# Mutating a nanobody against a stress-response A/B barrel protein

The starting design was a 112-residue nanobody that lay against helices and adjoining loops of a stress-response A/B barrel domain-containing protein from an unclassified Parcubacteria group bacterium.

Target sequence: MIIHVALFKWRSEAAPATIEKLINDIRGLKNKIPQIVDIYVGENFSKWAKEYTHAVVVTTRSREDLDAYRAHSDHKPIADLCDSLEADSIGFDFES

Starting nanobody: EVQLVESGGGLVQAGGSLRLSCVASGISIEDMVFAWYRQPPGNERDWVATINDEDTNEADSVKGRFTVSRDNAKNTLYLQMNSLEPEDTATYYCWDALKSIWGQGTLVTVSS

Predicted structure:
């Protein structure tokens, strides 16, 4: 099982409504990208996350399926939004 | 005040072409993510195309037929629509991702 983790810190000028839309669109990818086994998206409630407010966790059966997820046409507009709205992000992929 | 104003919608026969414009005021379109969405009658608003810097991406249903571009000198985004189908009938909106600002929309009707 491949575990793909992304943590996000948003630009201060990013509208809350845009972040909310982005989060909902990410959740909707489960129904659009067959390579996704599971997807979780949420706002942090821990004191230990520094300035990162949101996390995305995607699971796939293989690295090839993770690559297919990243290249998927429904994923690309979401990746574009993340890139434009983030002040910082951490990506972390591992096998479990 | 930031505003996005779409224009160029209208009635067009299937197989035809149309170019939509989105004029921005109060904000620069340079180096920002902008998108086109459409809302078919009685349906939800669907993503059509995104422009991020020089990179563009289009929904599968319009890929090869629609092209998004921008003219920084005119502060204007464009959606070139070719090989139009009746299923492309919708109100088309441009959207500023950063500030979450929508235009008022322009209606495109494709007749068979």
């Amino acid at each position: 099982m491949i575990i793909h983790v992304a943590l996000f810190k948003w630009r201060s000028e990013a509208a809350p409504a845009t972040i909310e839309k982005l989060i909902n669109d990410i959740r909707g990818l489960k129904n659009k990208i067959p390579q996704i086994v599971d997807i979780y998206v949420g706002e942090n409630f821990s004191k230990w996350a520094k300035e990162y407010t949101h996390a995305v966790v995607v699971t796939t059966r293989s690295r090839e399926d993770l690559d297919a997820y990243r290249a998927h046409s429904d994923h690309k507009p979401i990746a574009d939004l993340c890139d434009s709205l983030e002040a910082d992000s951490i990506g972390f992929d591992f096998e479990s | 005040e930031v505003q996005l104003v779409e224009s160029g919608g209208g009635l067009v026969q299937a197989g035809g072409s149309l170019r939509l414009s989105c004029v921005a005021s109060g904000i620069s379109i340079e180096d920002m993510v902008f998108a086109w969405y459409r809302q078919p009658p009685g349906n939800e608003r669907d993503w059509v195309a995104t422009i991020n810097d020089e990179d563009t991406n289009e929904a599968d249903s319009v890929k090869g037929r629609f092209t998004v571009s921008r003219d920084n000198a005119k502060n204007t985004l464009y959606l070139q629509m070719n090989s139009l189908e009746p299923e492309d009938t919708a109100t088309y909106y441009c959207w500023d991702a950063l500030k979450s600002i929508w235009g008022q929309g322009t209606l495109v009707t494709v007749s068979s």

Every structure here, and every reported effect on binding, was a computational estimate rather than a measurement. Numbering is sequential along each chain, not by an antibody scheme.

The binder's CDR3 lay along the target from R11 to K21, with W95 also reaching target L81. Framework residues Y37 and W102 met target K21 as well. Binder V33, W47, N57 and D60 faced the target stretch from S73 to S84.

## Step 1: A97F

A97, in CDR3, made a backbone hydrogen bond to target T18. The predicted grip of the A97F variant loosened sharply. No reliable pose emerged, perhaps because the ring could not fit where the backbone came so close to the target. Alanine stayed.

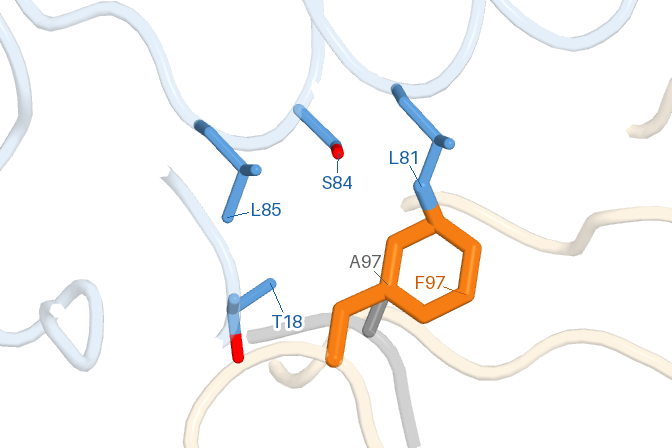
A97F with target T18, L81, S84 and L85, showing the old side chain in gray, the new one in orange and target residues in blue. Each close-up shows one of several predicted models, with close polar atoms joined by dashes; only those that persist from model to model count as bonds in the text.

## Step 2: D55K and K99R

D55, in CDR2, had no lasting target contact, and K99, in CDR3, only grazed target A15 and T18. With D55K and K99R, the binder was predicted to hold the target more firmly, and both were kept. Contacts at the two positions were unchanged, so they did not explain the gain, and neither mutation could be credited alone.

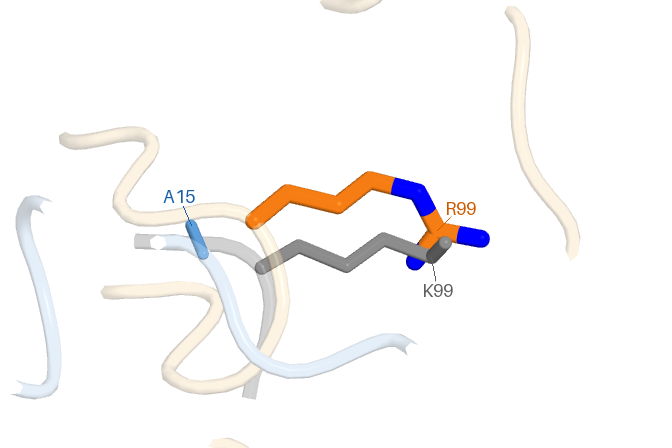
K99R with target A15.

## Step 3: V33D

V33, in CDR1, rested against target S84. The computed verdict on V33D was an impaired binder, so valine stayed. The aspartate still touched S84 and formed a salt bridge with target R11, but binder N52 lost its hydrogen bond to S84, and binder S100 stopped packing against target A17. In this setting, those losses may have outweighed the new charge pair.

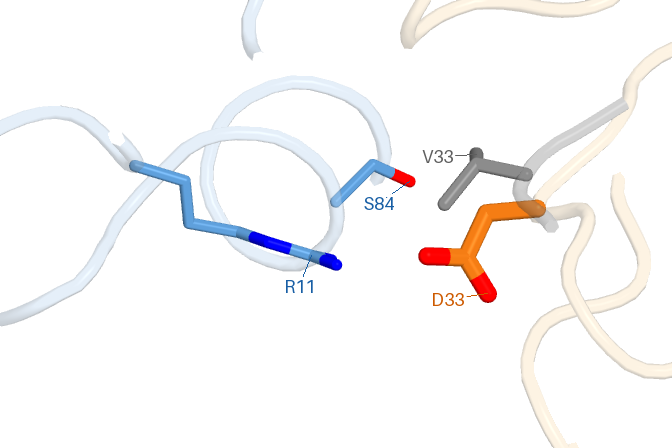
V33D with target R11 and S84.

## Step 4: N52Y and D53K

In CDR2, N52 touched and hydrogen-bonded to target S84, while D53 had no regular partner. N52Y with D53K gave a predicted affinity gain and became the best design so far.

Y52 spread across target D80, D83 and S84, hydrogen-bonding to D83, which K53 also brushed. Binder K55 gained a salt bridge with target D80, and V33 moved from target S84 to L81. A broad ring and added positive charge plausibly suited this acidic patch, though their contributions were not separated.

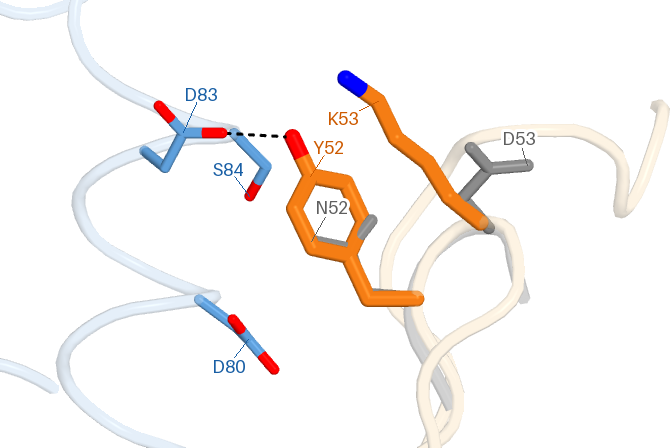
N52Y and D53K with target D80, D83 and S84, the old binder overlaid on the new pose.

## Step 5: Y52N and S100V

Y52 covered target D80, D83 and S84, and S100, in CDR3, skimmed target A15, A17 and T18. Against the best design so far, the Y52N/S100V variant ranked far lower for predicted binding and was dropped. It could not be placed reliably. Losing the ring, crowding CDR3 with a branched side chain, or both could have been responsible.

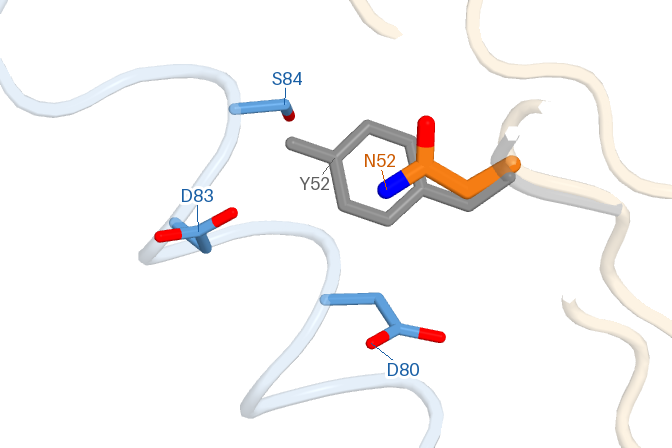
Y52N with target D80, D83 and S84, the variant overlaid on the earlier design's pose.

## Step 6: E58Y

E58, in CDR2, made no persistent contact with the target. The modelled grip loosened with E58Y, so glutamate stayed. The tyrosine found no partner either, while Y52 lost its packing against target D80 and its hydrogen bond to D83, and V33 left target L81. The effect therefore seemed indirect.

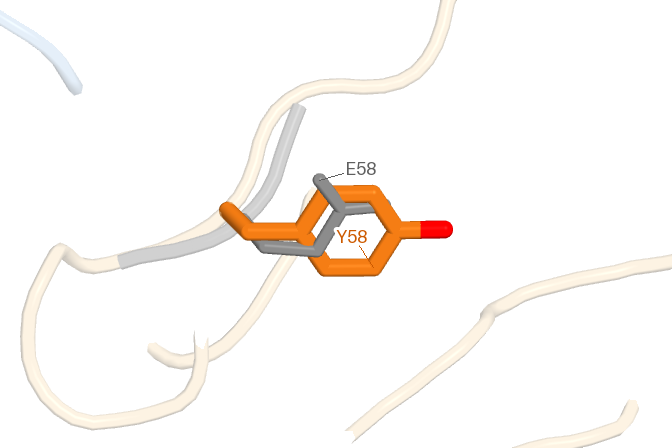
E58Y, the old binder overlaid on the new pose, with no target residue near enough to draw.

## Step 7: V33I and L98E

V33 touched target L81. L98, in CDR3, lay against target E13 and A14 and shared a backbone hydrogen bond with A15. With V33I and L98E, the binder was predicted to hold far less firmly, and neither was kept.

I33 reached target D80, L81 and S84, and E98 formed a salt bridge with target R11, but Y52 came away from target D80 and D83. The new contacts may have come at the expense of the CDR2 fit.

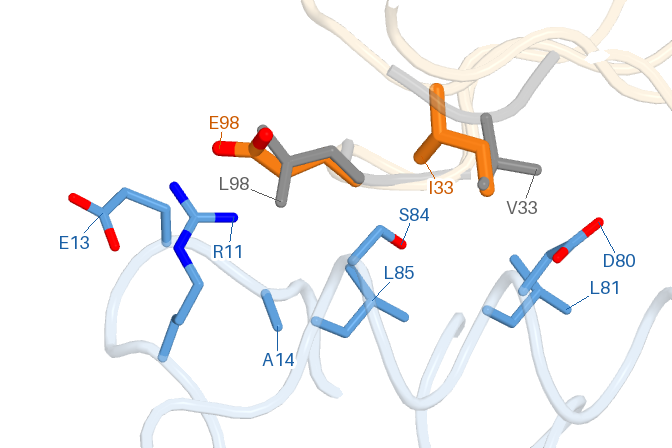
V33I and L98E with target R11, E13, A14, D80, L81, S84 and L85.

## Step 8: L98W

L98W changed only the leucine lying against target E13 and A14. The computed verdict was a severely impaired binder, and leucine stayed. Tryptophan kept those contacts and added target R11 and L85, but the pose shifted. Y37 stopped packing against target K21, and Y52 lost its D80 contact and its hydrogen bond to target D83. The bulky ring probably fitted only by displacing the binder.

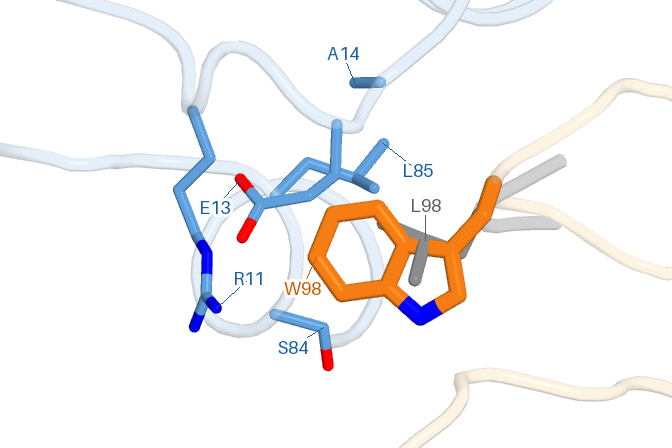
L98W with target R11, E13, A14, S84 and L85.

## Step 9: T50L and W95V

T50, in CDR2, just reached target P77, whereas W95 spanned target T18, K21 and L81. T50L with W95V brought a large predicted affinity loss and was discarded. L50 met target D80, but V95 made no stable contact, and Y37 lost its hydrogen bond to target K21. Removing the bridging ring was the likelier cause, although it was not tested alone.

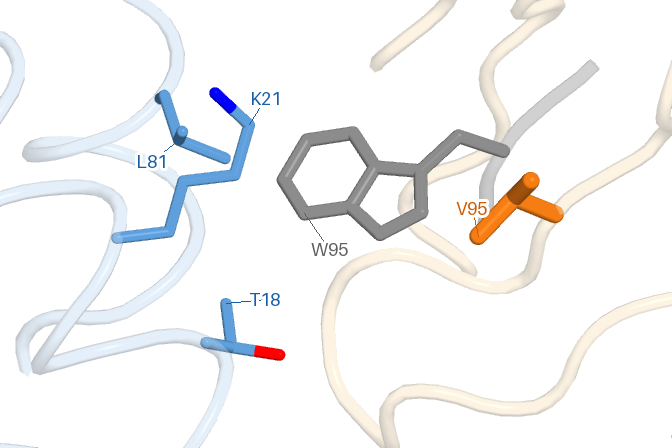
W95V with target T18, K21 and L81.

## Step 10: Y52R

Y52 lay across target D80, D83 and S84, with a hydrogen bond to D83. Compared with the best design so far, Y52R ranked lower for predicted binding and was dropped. Arginine retained only packing against D83, suggesting that positive charge could not substitute for the ring's shape, even beside acidic residues.

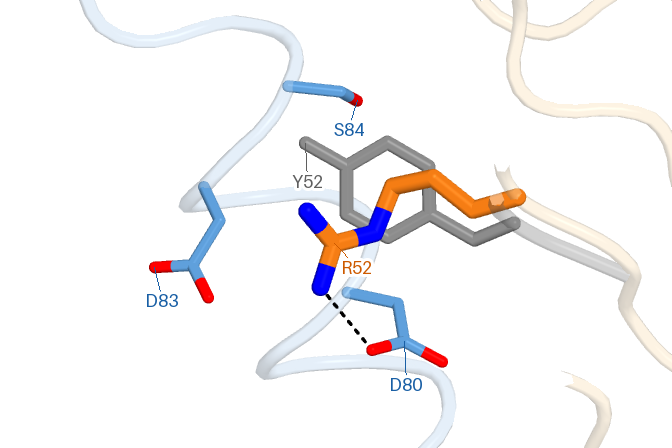
Y52R with target D80, D83 and S84.

## Step 11: Y52D and N57Y

This step replaced the same tyrosine along with N57, a CDR2 residue that touched target K76 and hydrogen-bonded to D80. The predicted grip of the Y52D/N57Y variant loosened, and it was set aside. D52 hydrogen-bonded to target S84 but put a negative charge beside target D80. Y57 lay against target K76, P77 and D80 without the hydrogen bond. Repulsion and the missing bond may both have mattered.

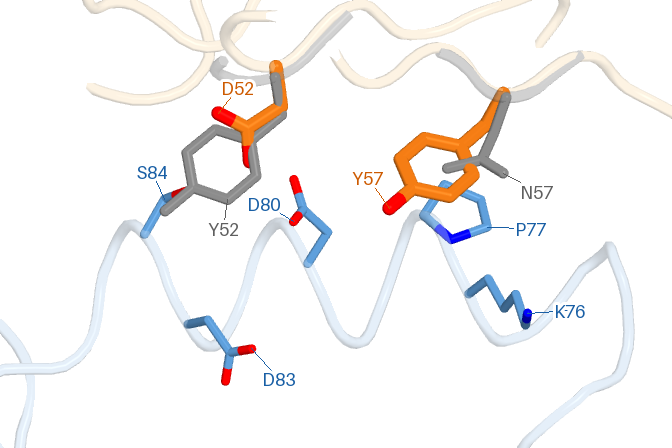
Y52D and N57Y with target K76, P77, D80, D83 and S84.

## Step 12: Y52F and A97S

Y52 hydrogen-bonded to target D83, and A97 made its backbone bond to target T18. With Y52F and A97S, the binder was expected to hold less firmly, so neither was kept. S97 preserved the backbone bond, while F52 touched only target S84. The tyrosine hydroxyl may have helped seat the ring, though a cost from serine could not be excluded.

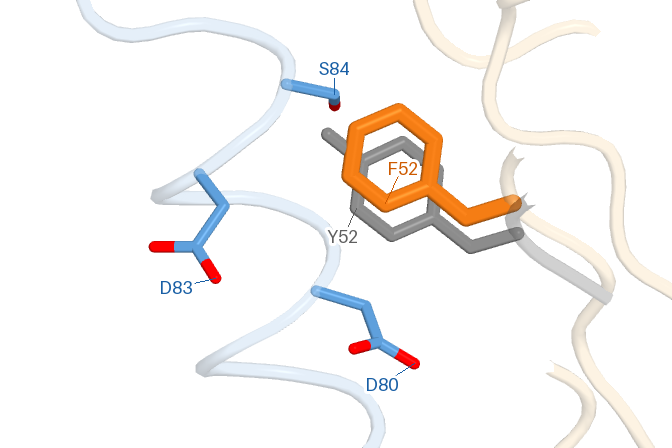
Y52F with target D80, D83 and S84.

## Step 13: N57R and S100I

N57 linked target K76 and D80, and S100 lightly touched target A15, A17 and T18. The computed verdict on N57R with S100I was a greatly impaired binder, and both were dropped. With no dependable pose, the cause was uncertain. Arginine might have repelled target K76, or isoleucine might have been too large.

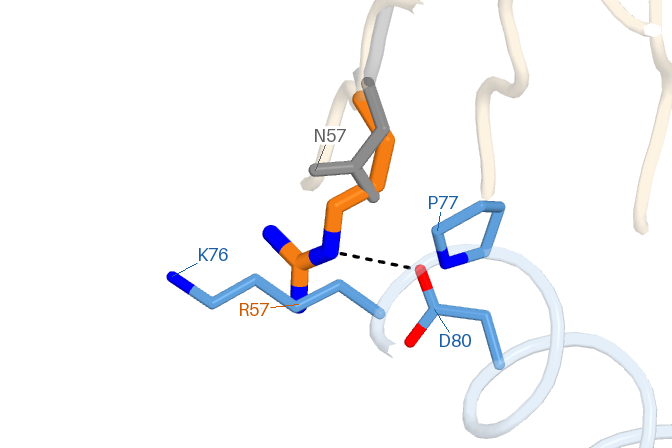
N57R with target K76, P77 and D80.

## Step 14: N57T and S100N

The same positions, facing target K76 and D80 and the region around target T18, received small polar residues. N57T with S100N gave a predicted affinity loss and was not kept.

T57 preserved the asparagine's contacts, and N100 touched target A17 and made a backbone hydrogen bond to T18. However, binder Y37 and Y52 lost their packing against target K21 and D80 respectively, which may have outweighed the gains.

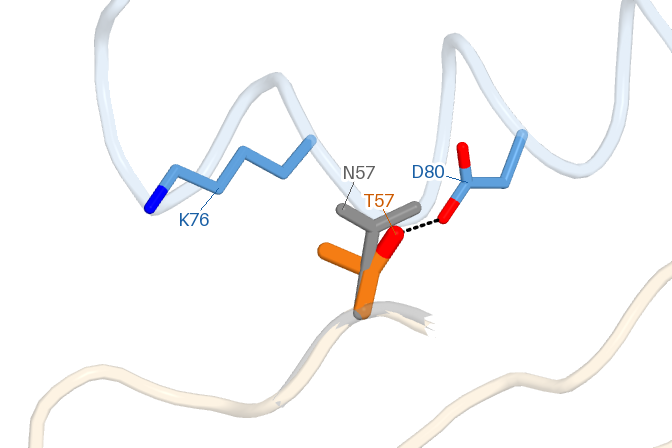
N57T with target K76 and D80, the old binder overlaid on the new pose.

## Step 15: Y52H

Y52H put a smaller ring where tyrosine covered target D80, D83 and S84. Set against the best design so far, it ranked lower for modelled binding, and tyrosine stayed. Histidine touched and hydrogen-bonded to S84 alone, much like the original asparagine, and probably covered too little of the helix.

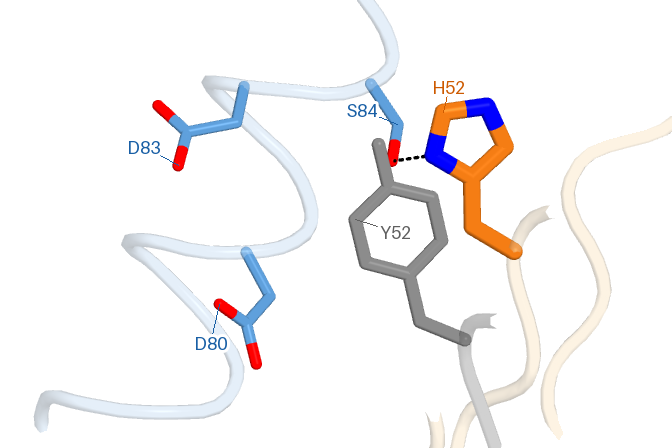
Y52H with target D80, D83 and S84.

## Step 16: N57P and S100Q

N57 hydrogen-bonded to target D80, and S100 sat at the edge of target A15, A17 and T18. The predicted grip loosened greatly with N57P and S100Q, and both were discarded. No trustworthy pose was found. Proline might have distorted CDR2 while removing a hydrogen-bond donor, and glutamine might have crowded CDR3.

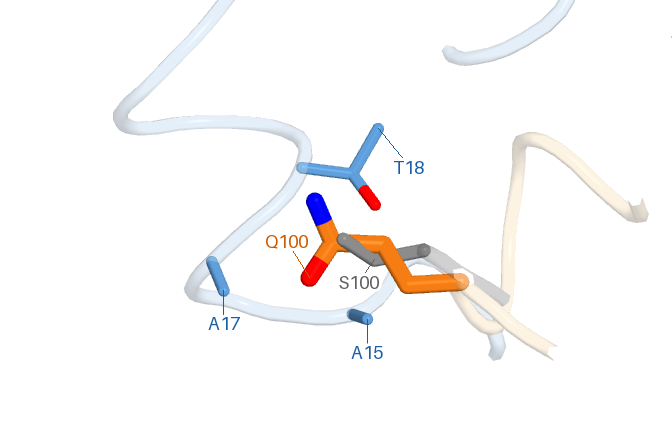
S100Q with target A15, A17 and T18.

## Step 17: V33D

V33 now rested on target L81, in a binder carrying N52Y and D53K. With V33D, the binder was predicted to hold the target far more firmly, and the mutation was kept.

D33 stayed against L81 and hydrogen-bonded to target S84. Y52 left target D83 and S84 and lay over P77, D80 and L81. Binder D46 gained a salt bridge with target K32, W47 a hydrogen bond to target D74, and T50 packing against target P77.

The same mutation had hurt in step 3, when only positions 52 and 53 differed. Aspartate may then have competed with binder N52 for target S84, or been disfavored by the negative charge of binder D53.

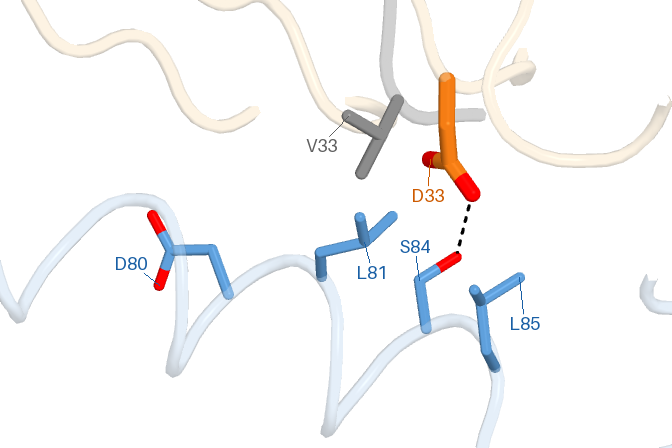
V33D with target D80, L81, S84 and L85.

## The design with V33D, N52Y, D53K, D55K and K99R

The best design overall combined the mutations from steps 2, 4 and 17. Its predicted binding was far better than the start's, with a confidently modelled interface.

Final sequence: EVQLVESGGGLVQAGGSLRLSCVASGISIEDMDFAWYRQPPGNERDWVATIYKEKTNEADSVKGRFTVSRDNAKNTLYLQMNSLEPEDTATYYCWDALRSIWGQGTLVTVSS

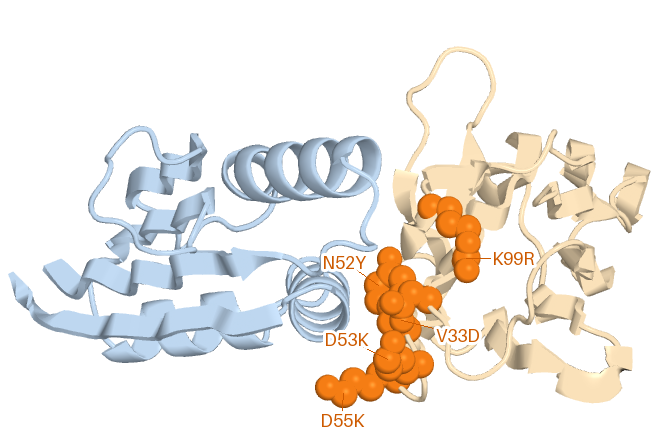
The final complex, with the target in pale blue, the binder in pale orange and side chains that differ from the start as orange spheres.

## What this target wanted from a binder

In CDR3, the predictions favored W95 bridging target T18, K21 and L81, a small A97, and leucine at 98 with its backbone bonded to target A15. Framework Y37 and W102 flanked target K21. Every replacement of S100 fared worse, although always alongside another mutation.

Along the target's acidic helix, they favored tyrosine at 52, a compact hydrogen-bond donor at 57, and lysines at 53 and 55, neither tested alone. Aspartate at 33 was favored only once Y52 and K53 were present, so a rejected mutation was worth revisiting after its surroundings changed.

The predictions disfavored bulky rings at 97 and 98, tyrosine at 58, and variants that replaced Y52 or W95. New salt bridges or extra packing often failed to help when contacts elsewhere were lost.